# Fitting a helical minibinder to a Paenibacillus LytTR domain

A tyrosine stood out on one helix of the target, its broad ring sharing a patch of surface with a phenylalanine and a glutamate. Nearby strands and loops completed the site. The target was an HTH LytTR-type domain-containing protein from Paenibacillus, and its partner was a 64-residue minibinder. All structures and outcomes here came from computation, with none measured in an experiment.

Target sequence: MNIPVMDIEIKEVKMISVDEVQYIVRSGNNGSIQKVSTENGEYRILSETEFVKYLTDTGQLKVSDGGVAVNLKKVKRIDPMNRKLVFSEGKEASVSTARFKEIEEEIMNLT

Starting binder: SRIVARVEARLDEVEARVFSLNGQRFALIKQGVPGSDPRVVELDRLIAEALAEYRRVYRELKAQ

Here is the predicted structure of the unmutated complex.
């Protein structure tokens, strides 16, 4: 599945695959921006917020914290002290205390 | 400047078109329509055209 996005720094637009997504974080003044991290950069999603909910409802992404959805298949390392999932290039996504044990188990079951 | 304001307004317009087209595509996806369906393929084409238009207008803005 492909997603229209805009590169945050250079304002270039393109399609990316959901498989490239490391994590998506709600951002901006009202949480209206869905910021996507990938190996190739960070993007703003050019789609409604319901699209991210669809990805989590269908299991393509996992909610890890308030406003944070992660691709568990892309996690490189778990940092239990800080409750972070570490991705390529040292990029990190937060995990709530309540979800940490479940997410840790899911990641271990994928490996 | 008035030129910059006009180009920025066009960028907003094209961005809104991308959102609208992807919303239509997303509605089909939610119904279980496969990506190979002609309606999804046409929407993919239209989105690609809107992204190309965005790139053209953005290059014009940068030239200001």
């Amino acid at each position: 599945m492909n997603i229209p996005v805009m590169d945050i720094e250079i304002k270039e637009v393109k399609m990316i695959s959901v498989d490239e997504v490391q994590y998506i974080v709600r951002s901006g003044n009202n949480g209206s921006i869905q910021k996507v991290s990938t190996e190739n950069g960070e993007y703003r999603i050019l789609s409604e917020t319901e699209f991210v909910k669809y990805l989590t409802d269908t299991g393509q992404l996992k909610v890890s914290d308030g406003g944070v959805a992660v691709n568990l298949k892309k996690v490189k390392r778990i940092d239990p002290m800080n409750r972070k999932l570490v991705f390529s290039e040292g990029k990190e996504a937060s995990v709530s205390t309540a979800r940490f044990k479940e997410i840790e188990e899911e990641i271990m079951n994928l490996t | 400047s008035r030129i910059v304001a006009r180009v920025e307004a066009r960028l907003d317009e094209v961005e809104a078109r991308v959102f609208s087209l992807n919303g239509q595509r997303f509605a089909l996806i939610k119904q279980g329509v496969p990506g190979s369906d002609p309606r999804v393929v046409e929407l993919d084409r239209l989105i690609a055209e809107a992204l190309a238009e965005y790139r053209r207008v953005y290059r014009e803005l940068k030239a200001q």

The binder used two helices. On the first, Phe26, Ile29 and Lys30 gathered around that tyrosine, target Tyr54, while Glu15, Val18 and Phe19 met target Leu46. On the second, Leu51, Arg55 and the binder's own Tyr54 lay against target Val13. Each variant was made from the best design so far and compared with it.

## 1. Phe26Arg

Predicted binding to the target fell sharply after Phe26Arg. The binder's phenylalanine had rested against target Glu50, Phe51 and Tyr54, and with arginine no reliable binding arrangement emerged. Although arginine could in principle pair with Glu50, its charge probably suited the two aromatic rings poorly. The starting design stayed.

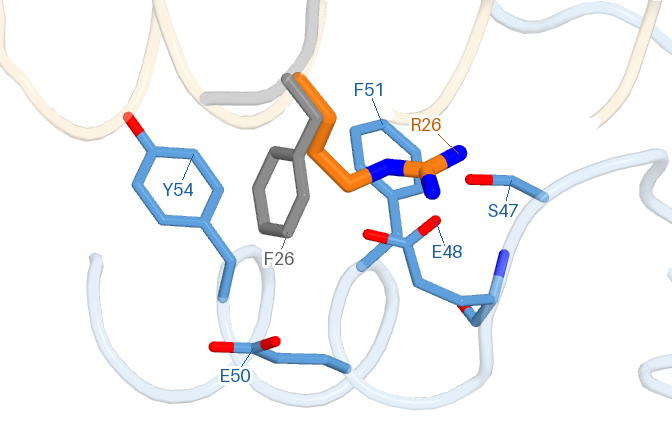
Phe26Arg overlaid on the earlier pose near target Glu50, Phe51 and Tyr54, with the old side chain gray, the new one orange and target residues blue. Each close-up shows one of several predicted models, with close polar atoms joined by dashes; the discussion ignores those that don't recur across predictions.

## 2. Ile47Leu

Against the target, the Ile47Leu variant was predicted to perform on par with the best design so far. On the binder's second helix, isoleucine had only grazed target Pro4 and Met15, whereas leucine settled against Met15. Reshaping this peripheral hydrophobic contact apparently mattered little, and Ile47 remained.

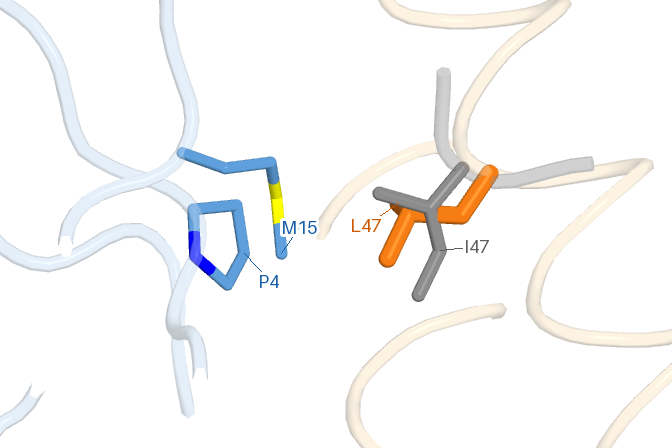
Ile47Leu beside target Pro4 and Met15.

## 3. Phe19Pro and Arg25Tyr

For this binder, Phe19Pro with Arg25Tyr severely hindered modelled binding. Binder Phe19 had covered target Leu46 and Ser47, and Arg25 had hydrogen-bonded to the backbone of target Asn2. The variant could not be placed with confidence and was dropped. Proline lacks the backbone hydrogen that a helix relies on, making it a plausible culprit, but the two effects were not separated.

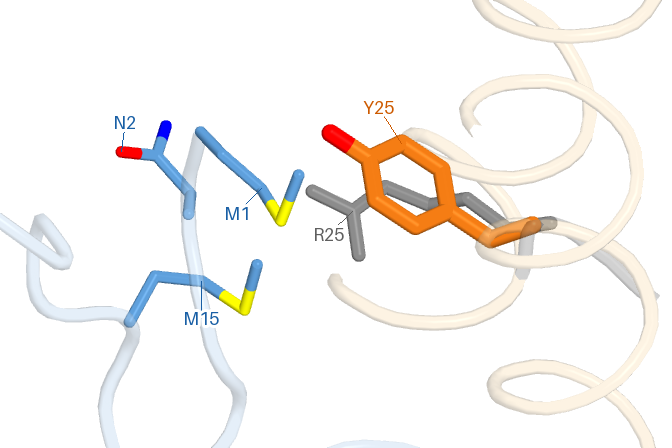
Arg25Tyr superimposed on the earlier pose, near target Met1, Asn2 and Met15.

## 4. Phe19Ile and Phe26Pro

In silico, the affinity of the Phe19Ile and Phe26Pro variant declined steeply. Both rings vanished from the first helix, one from target Leu46 and Ser47 and the other from the aromatic patch, and no convincing complex remained. Proline may have distorted the helix as well as removing packing surface. Neither mutation was kept.

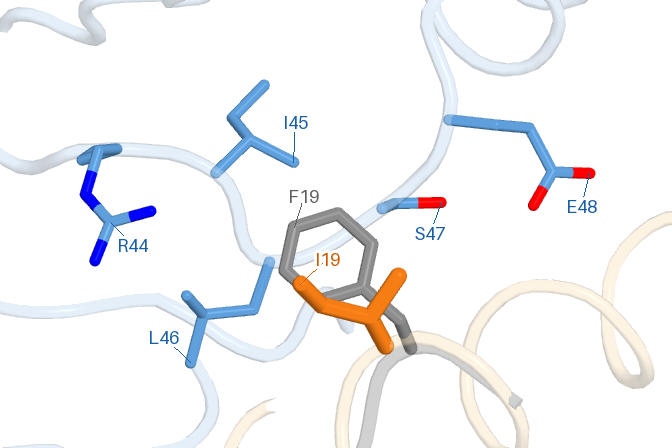
Phe19Ile overlaid on the earlier pose, alongside target Arg44 through Glu48.

## 5. Val18Ile and Phe19Val

Val18Ile and Phe19Val on the binder moved predicted binding up. Ile18 kept valine's partners, target Pro4 and Leu46, and Val19 still touched target Leu46 and Ser47. Elsewhere, binder Arg55 stopped packing against target Val13.

The contacts alone did not explain the gain. A larger side chain beside a smaller one may have fitted around Leu46 more comfortably, though neither could take individual credit. Both were carried forward.

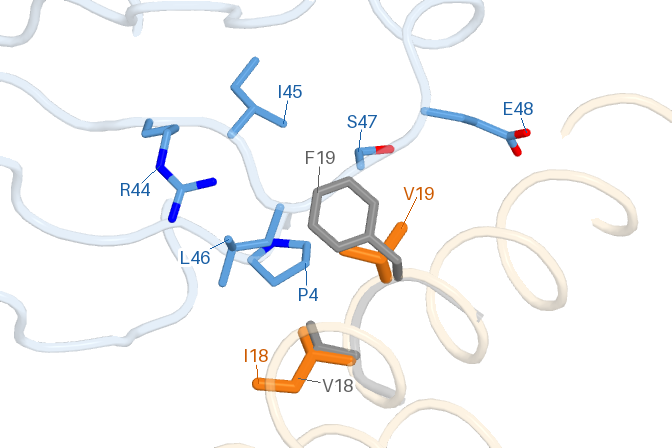
Val18Ile and Phe19Val with target Pro4, Leu46 and Ser47.

## 6. Asn22Asp and Tyr54Glu

Asn22Asp with Tyr54Glu amounted to a major predicted setback. Binder Asn22 had touched target Pro4 and hydrogen-bonded to Ser47, while binder Tyr54 had lain across target Met6 and Val13. The variant had no dependable pose, perhaps because two new negative charges faced largely nonpolar surface. It was set aside.

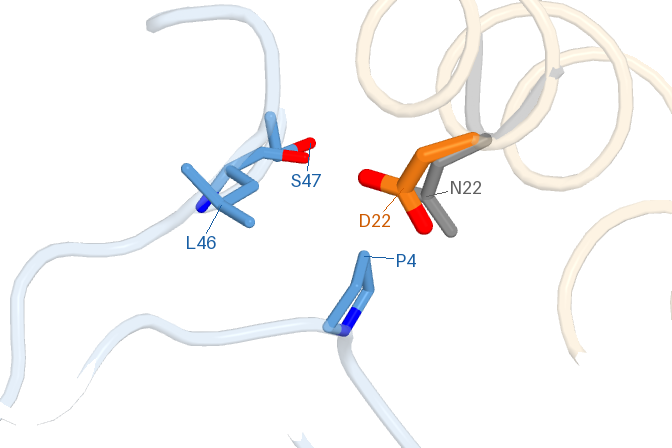
Asn22Asp superimposed on the earlier pose, near target Pro4, Leu46 and Ser47.

## 7. Phe26Leu

Computed binding to the target improved after Phe26Leu. Leucine reached the same target residues as phenylalanine: Glu50, Phe51 and Tyr54. Taken with the arginine result, this suggested that the patch favored a hydrophobic partner without needing a ring, and the smaller side chain may have nestled in more easily. Leu26 joined the best design so far.

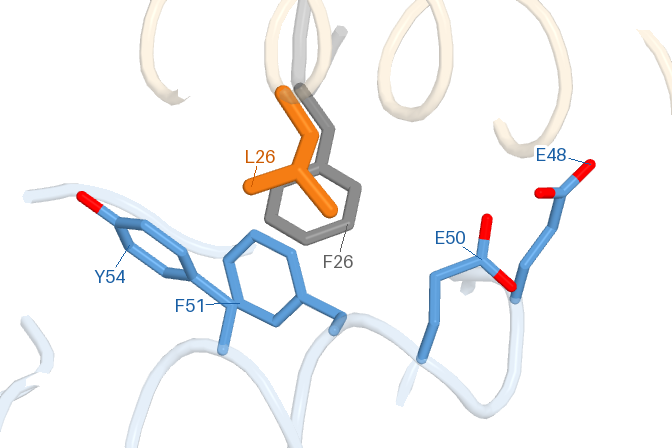
Phe26Leu beside target Glu50, Phe51 and Tyr54.

## 8. Arg25Leu and Leu51Ile

The Arg25Leu and Leu51Ile variant was predicted to perform far worse than the best design so far. Leu25 could not replace arginine's hydrogen bond to the backbone of target Asn2 and found no lasting contact. Ile51 kept target Val13 and Met15 but lost Lys14. Either loss could have mattered, and a new hydrogen bond from binder Tyr58 to the backbone of target Ile10 evidently did not compensate. The pair was discarded.

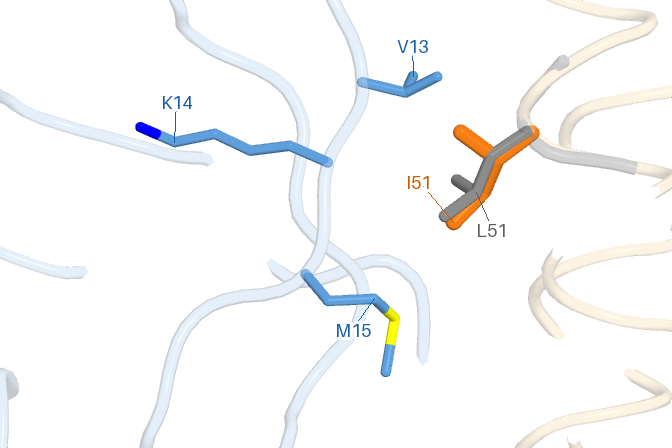
Leu51Ile with target Val13, Lys14 and Met15.

## 9. Arg55Asn

For this binder, Arg55Asn helped predicted binding. Asparagine preserved the hydrogen bond to the backbone of target Val13 and added packing against Glu12, which also formed a salt bridge with binder Arg59. The shorter side chain may have satisfied the strand's backbone while leaving room for that charge pair. Asn55 was kept.

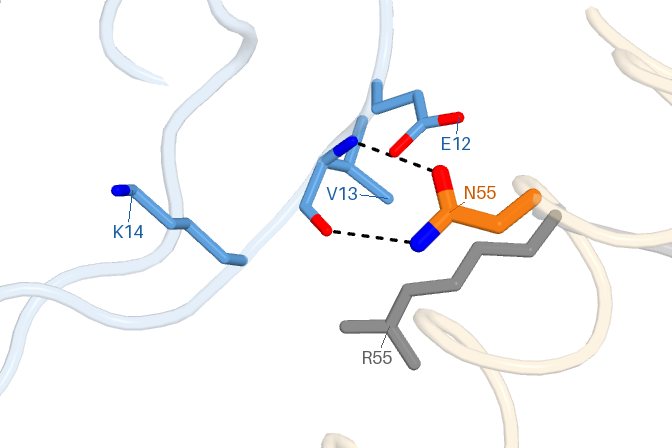
Arg55Asn beside target Glu12, Val13 and Lys14.

## 10. Asn55Lys

The Asn55Lys variant's computed affinity declined relative to the best design so far. Lysine leaned on target Val13 without the backbone hydrogen bond, and target Glu12 lost both its contact with this position and its salt bridge to binder Arg59. A positive charge seemed a poor substitute for asparagine's compact hydrogen-bonding geometry, so Asn55 stayed.

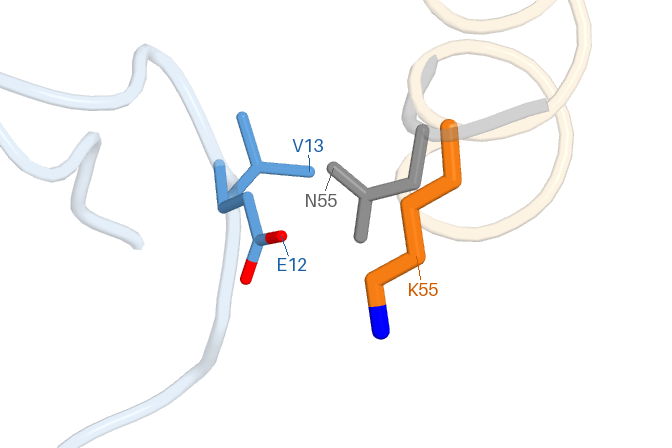
Asn55Lys with target Glu12 and Val13.

## 11. Ile3Glu and Val41Ile

Ile3Glu and Val41Ile on the binder left predicted binding essentially flat. These positions, one on each helix, made no consistent contact with the target before or after, which probably explained the indifference. Neither mutation was adopted.

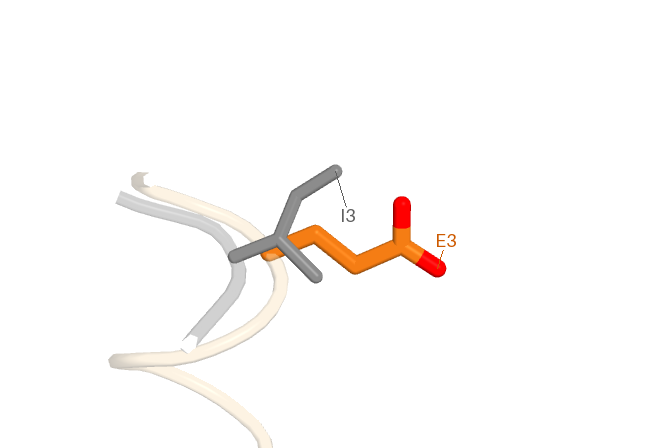
Ile3Glu, with no target residue close enough to draw.

## 12. Tyr54Glu

Tyr54Glu alone was a large setback in the predictions. Without the binder's ring over target Met6 and Val13, no trustworthy pose emerged. Glutamate offers less nonpolar surface and is costly to pull out of water, a likely mismatch for those neighbors. The mutation thus did heavy damage even without Asn22Asp, and tyrosine was retained.

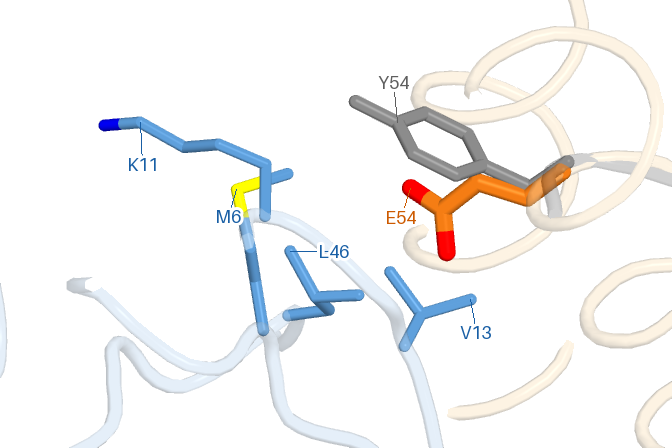
Binder Tyr54Glu overlaid on the earlier pose, near target Met6, Lys11, Val13 and Leu46.

## 13. Asn22Asp and Asn55Asp

Expected binding to the target was reduced after Asn22Asp and Asn55Asp. Asp22 held on to target Pro4 and Ser47 but lost Phe51, which Asn22 had by then been touching. Asp55 only brushed target Glu12 and Val13, and both its backbone hydrogen bond and binder Arg59's salt bridge disappeared. Aspartate lacks asparagine's hydrogen-bond donor and may have been repelled by Glu12, though either mutation could have contributed. Both asparagines stayed.

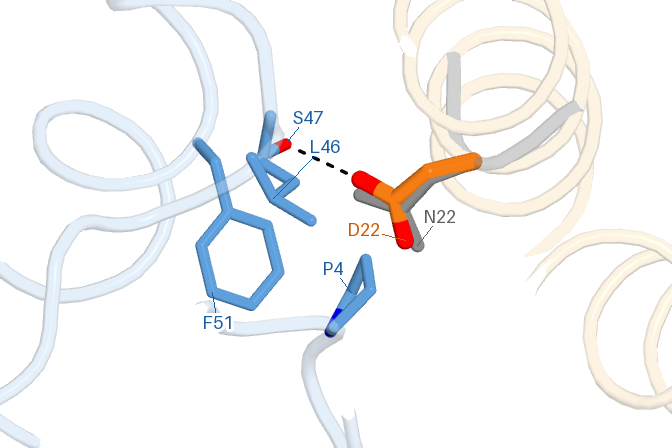
Asn22Asp among target Pro4, Leu46, Ser47 and Phe51.

## 14. Asn22Tyr

Against the target, the Asn22Tyr variant was modelled as roughly equal to the best design so far. Tyrosine spread across target Asn2, Ile3, Pro4, Ser47 and Phe51 and hydrogen-bonded to the Asn2 backbone. However, the hydrogen bond to Ser47 went, binder Arg25 lost its own bond to Asn2, and binder Val19 and Ile29 lost target Glu48 and Met1, respectively. Gains and losses appeared to cancel, and Asn22 remained.

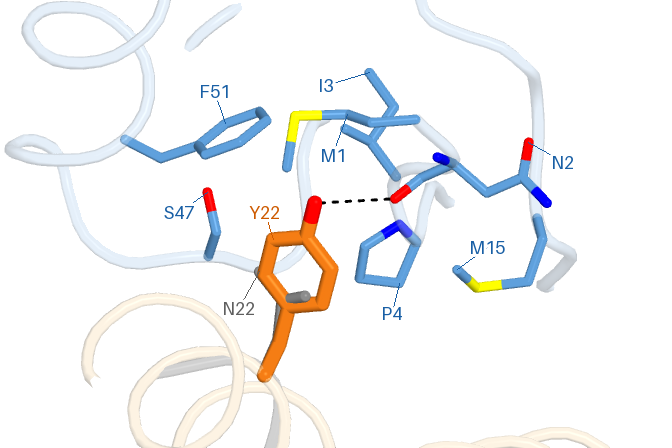
Asn22Tyr with target Met1 through Pro4, Ser47 and Phe51.

## 15. Asn55Leu and Tyr58Val

Asn55Leu and Tyr58Val on the binder sent predicted binding far down. Leu55 touched target Glu12 and Val13, but its side chain could not hydrogen-bond to the backbone. Val58 still met target Lys11, with less surface to offer. Binder Arg59's salt bridge and Val19's contact with target Glu48 also went. Lost polar contacts, the missing ring or both may have been responsible, and the variant was dropped.

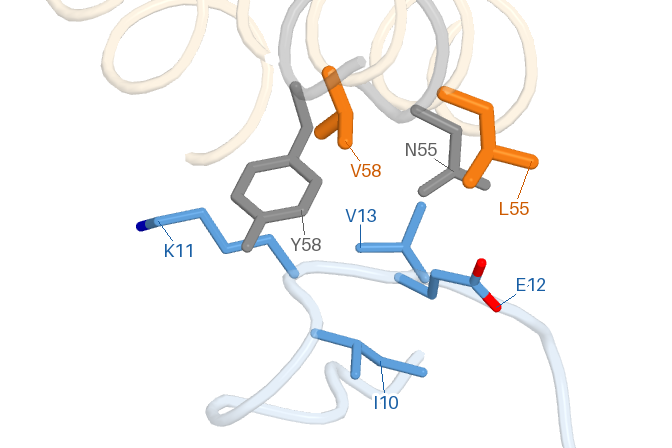
Asn55Leu and Tyr58Val along target Ile10 through Val13.

## 16. Leu51Asp and Tyr54Glu

Leu51Asp with Tyr54Glu was a severe computed setback. The original binder side chains had together covered target Met6, Val13, Lys14 and Met15, and the variant had no credible placement. Acids probably suited this mostly hydrophobic surface badly, but Tyr54Glu had been as disruptive to the pose alone, leaving the role of Leu51Asp uncertain. Neither was kept.

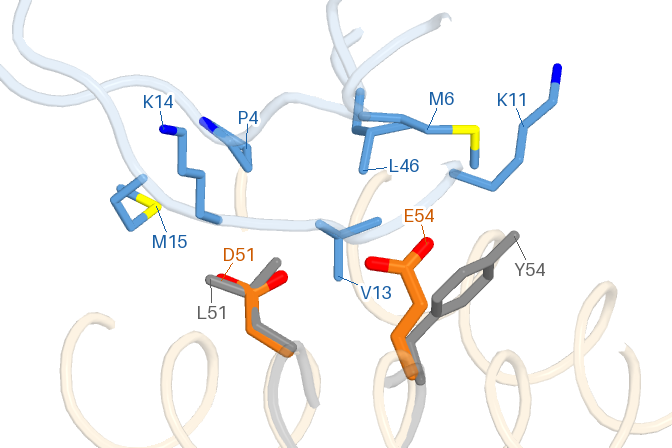
Leu51Asp and Tyr54Glu superimposed on the earlier pose, near target Met6, Val13, Lys14 and Met15.

## What this target wants from a binder

The best design overall carried Val18Ile, Phe19Val, Phe26Leu and Arg55Asn. It had a confidently modelled interface and was predicted to bind far better than the start.

Final binder: SRIVARVEARLDEVEARIVSLNGQRLALIKQGVPGSDPRVVELDRLIAEALAEYNRVYRELKAQ

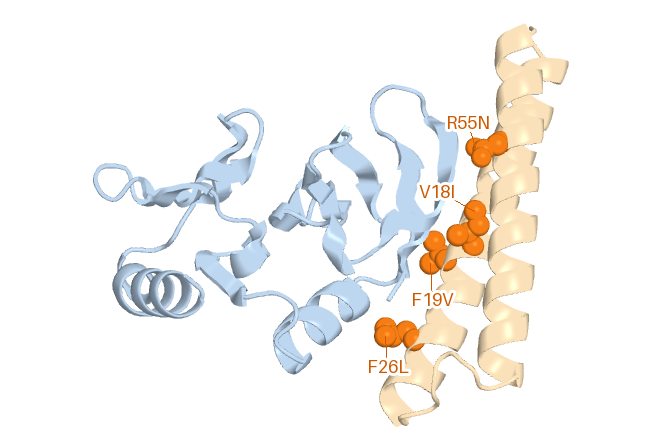
The final complex, with the target pale blue, the binder pale orange and side chains that differ from the start as orange spheres.

On the binder's first helix, the predictions favored aliphatic side chains: Ile18 and Val19 as a pair around target Leu46, and Leu26 against target Phe51 and Tyr54. Binder Asn22 and Arg25 supplied hydrogen bonds, although tyrosine served about equally at position 22. Salt bridges from binder Glu15 and Lys30 to target Arg44 and Glu50 flanked this stretch but, like binder Ile29, were never varied.

On the second helix, the predictions favored Leu51, Tyr54 and Tyr58 covering the target's strands, with the clearest evidence for Tyr54. Position 55 did best with a short, neutral hydrogen-bonding side chain at the backbone of target Val13, accompanied by binder Arg59 pairing with target Glu12. The predictions argued against charge on the hydrophobic patches at binder positions 26 and 54, and against variants that put proline inside the first helix or gave up the hydrogen bond to that strand.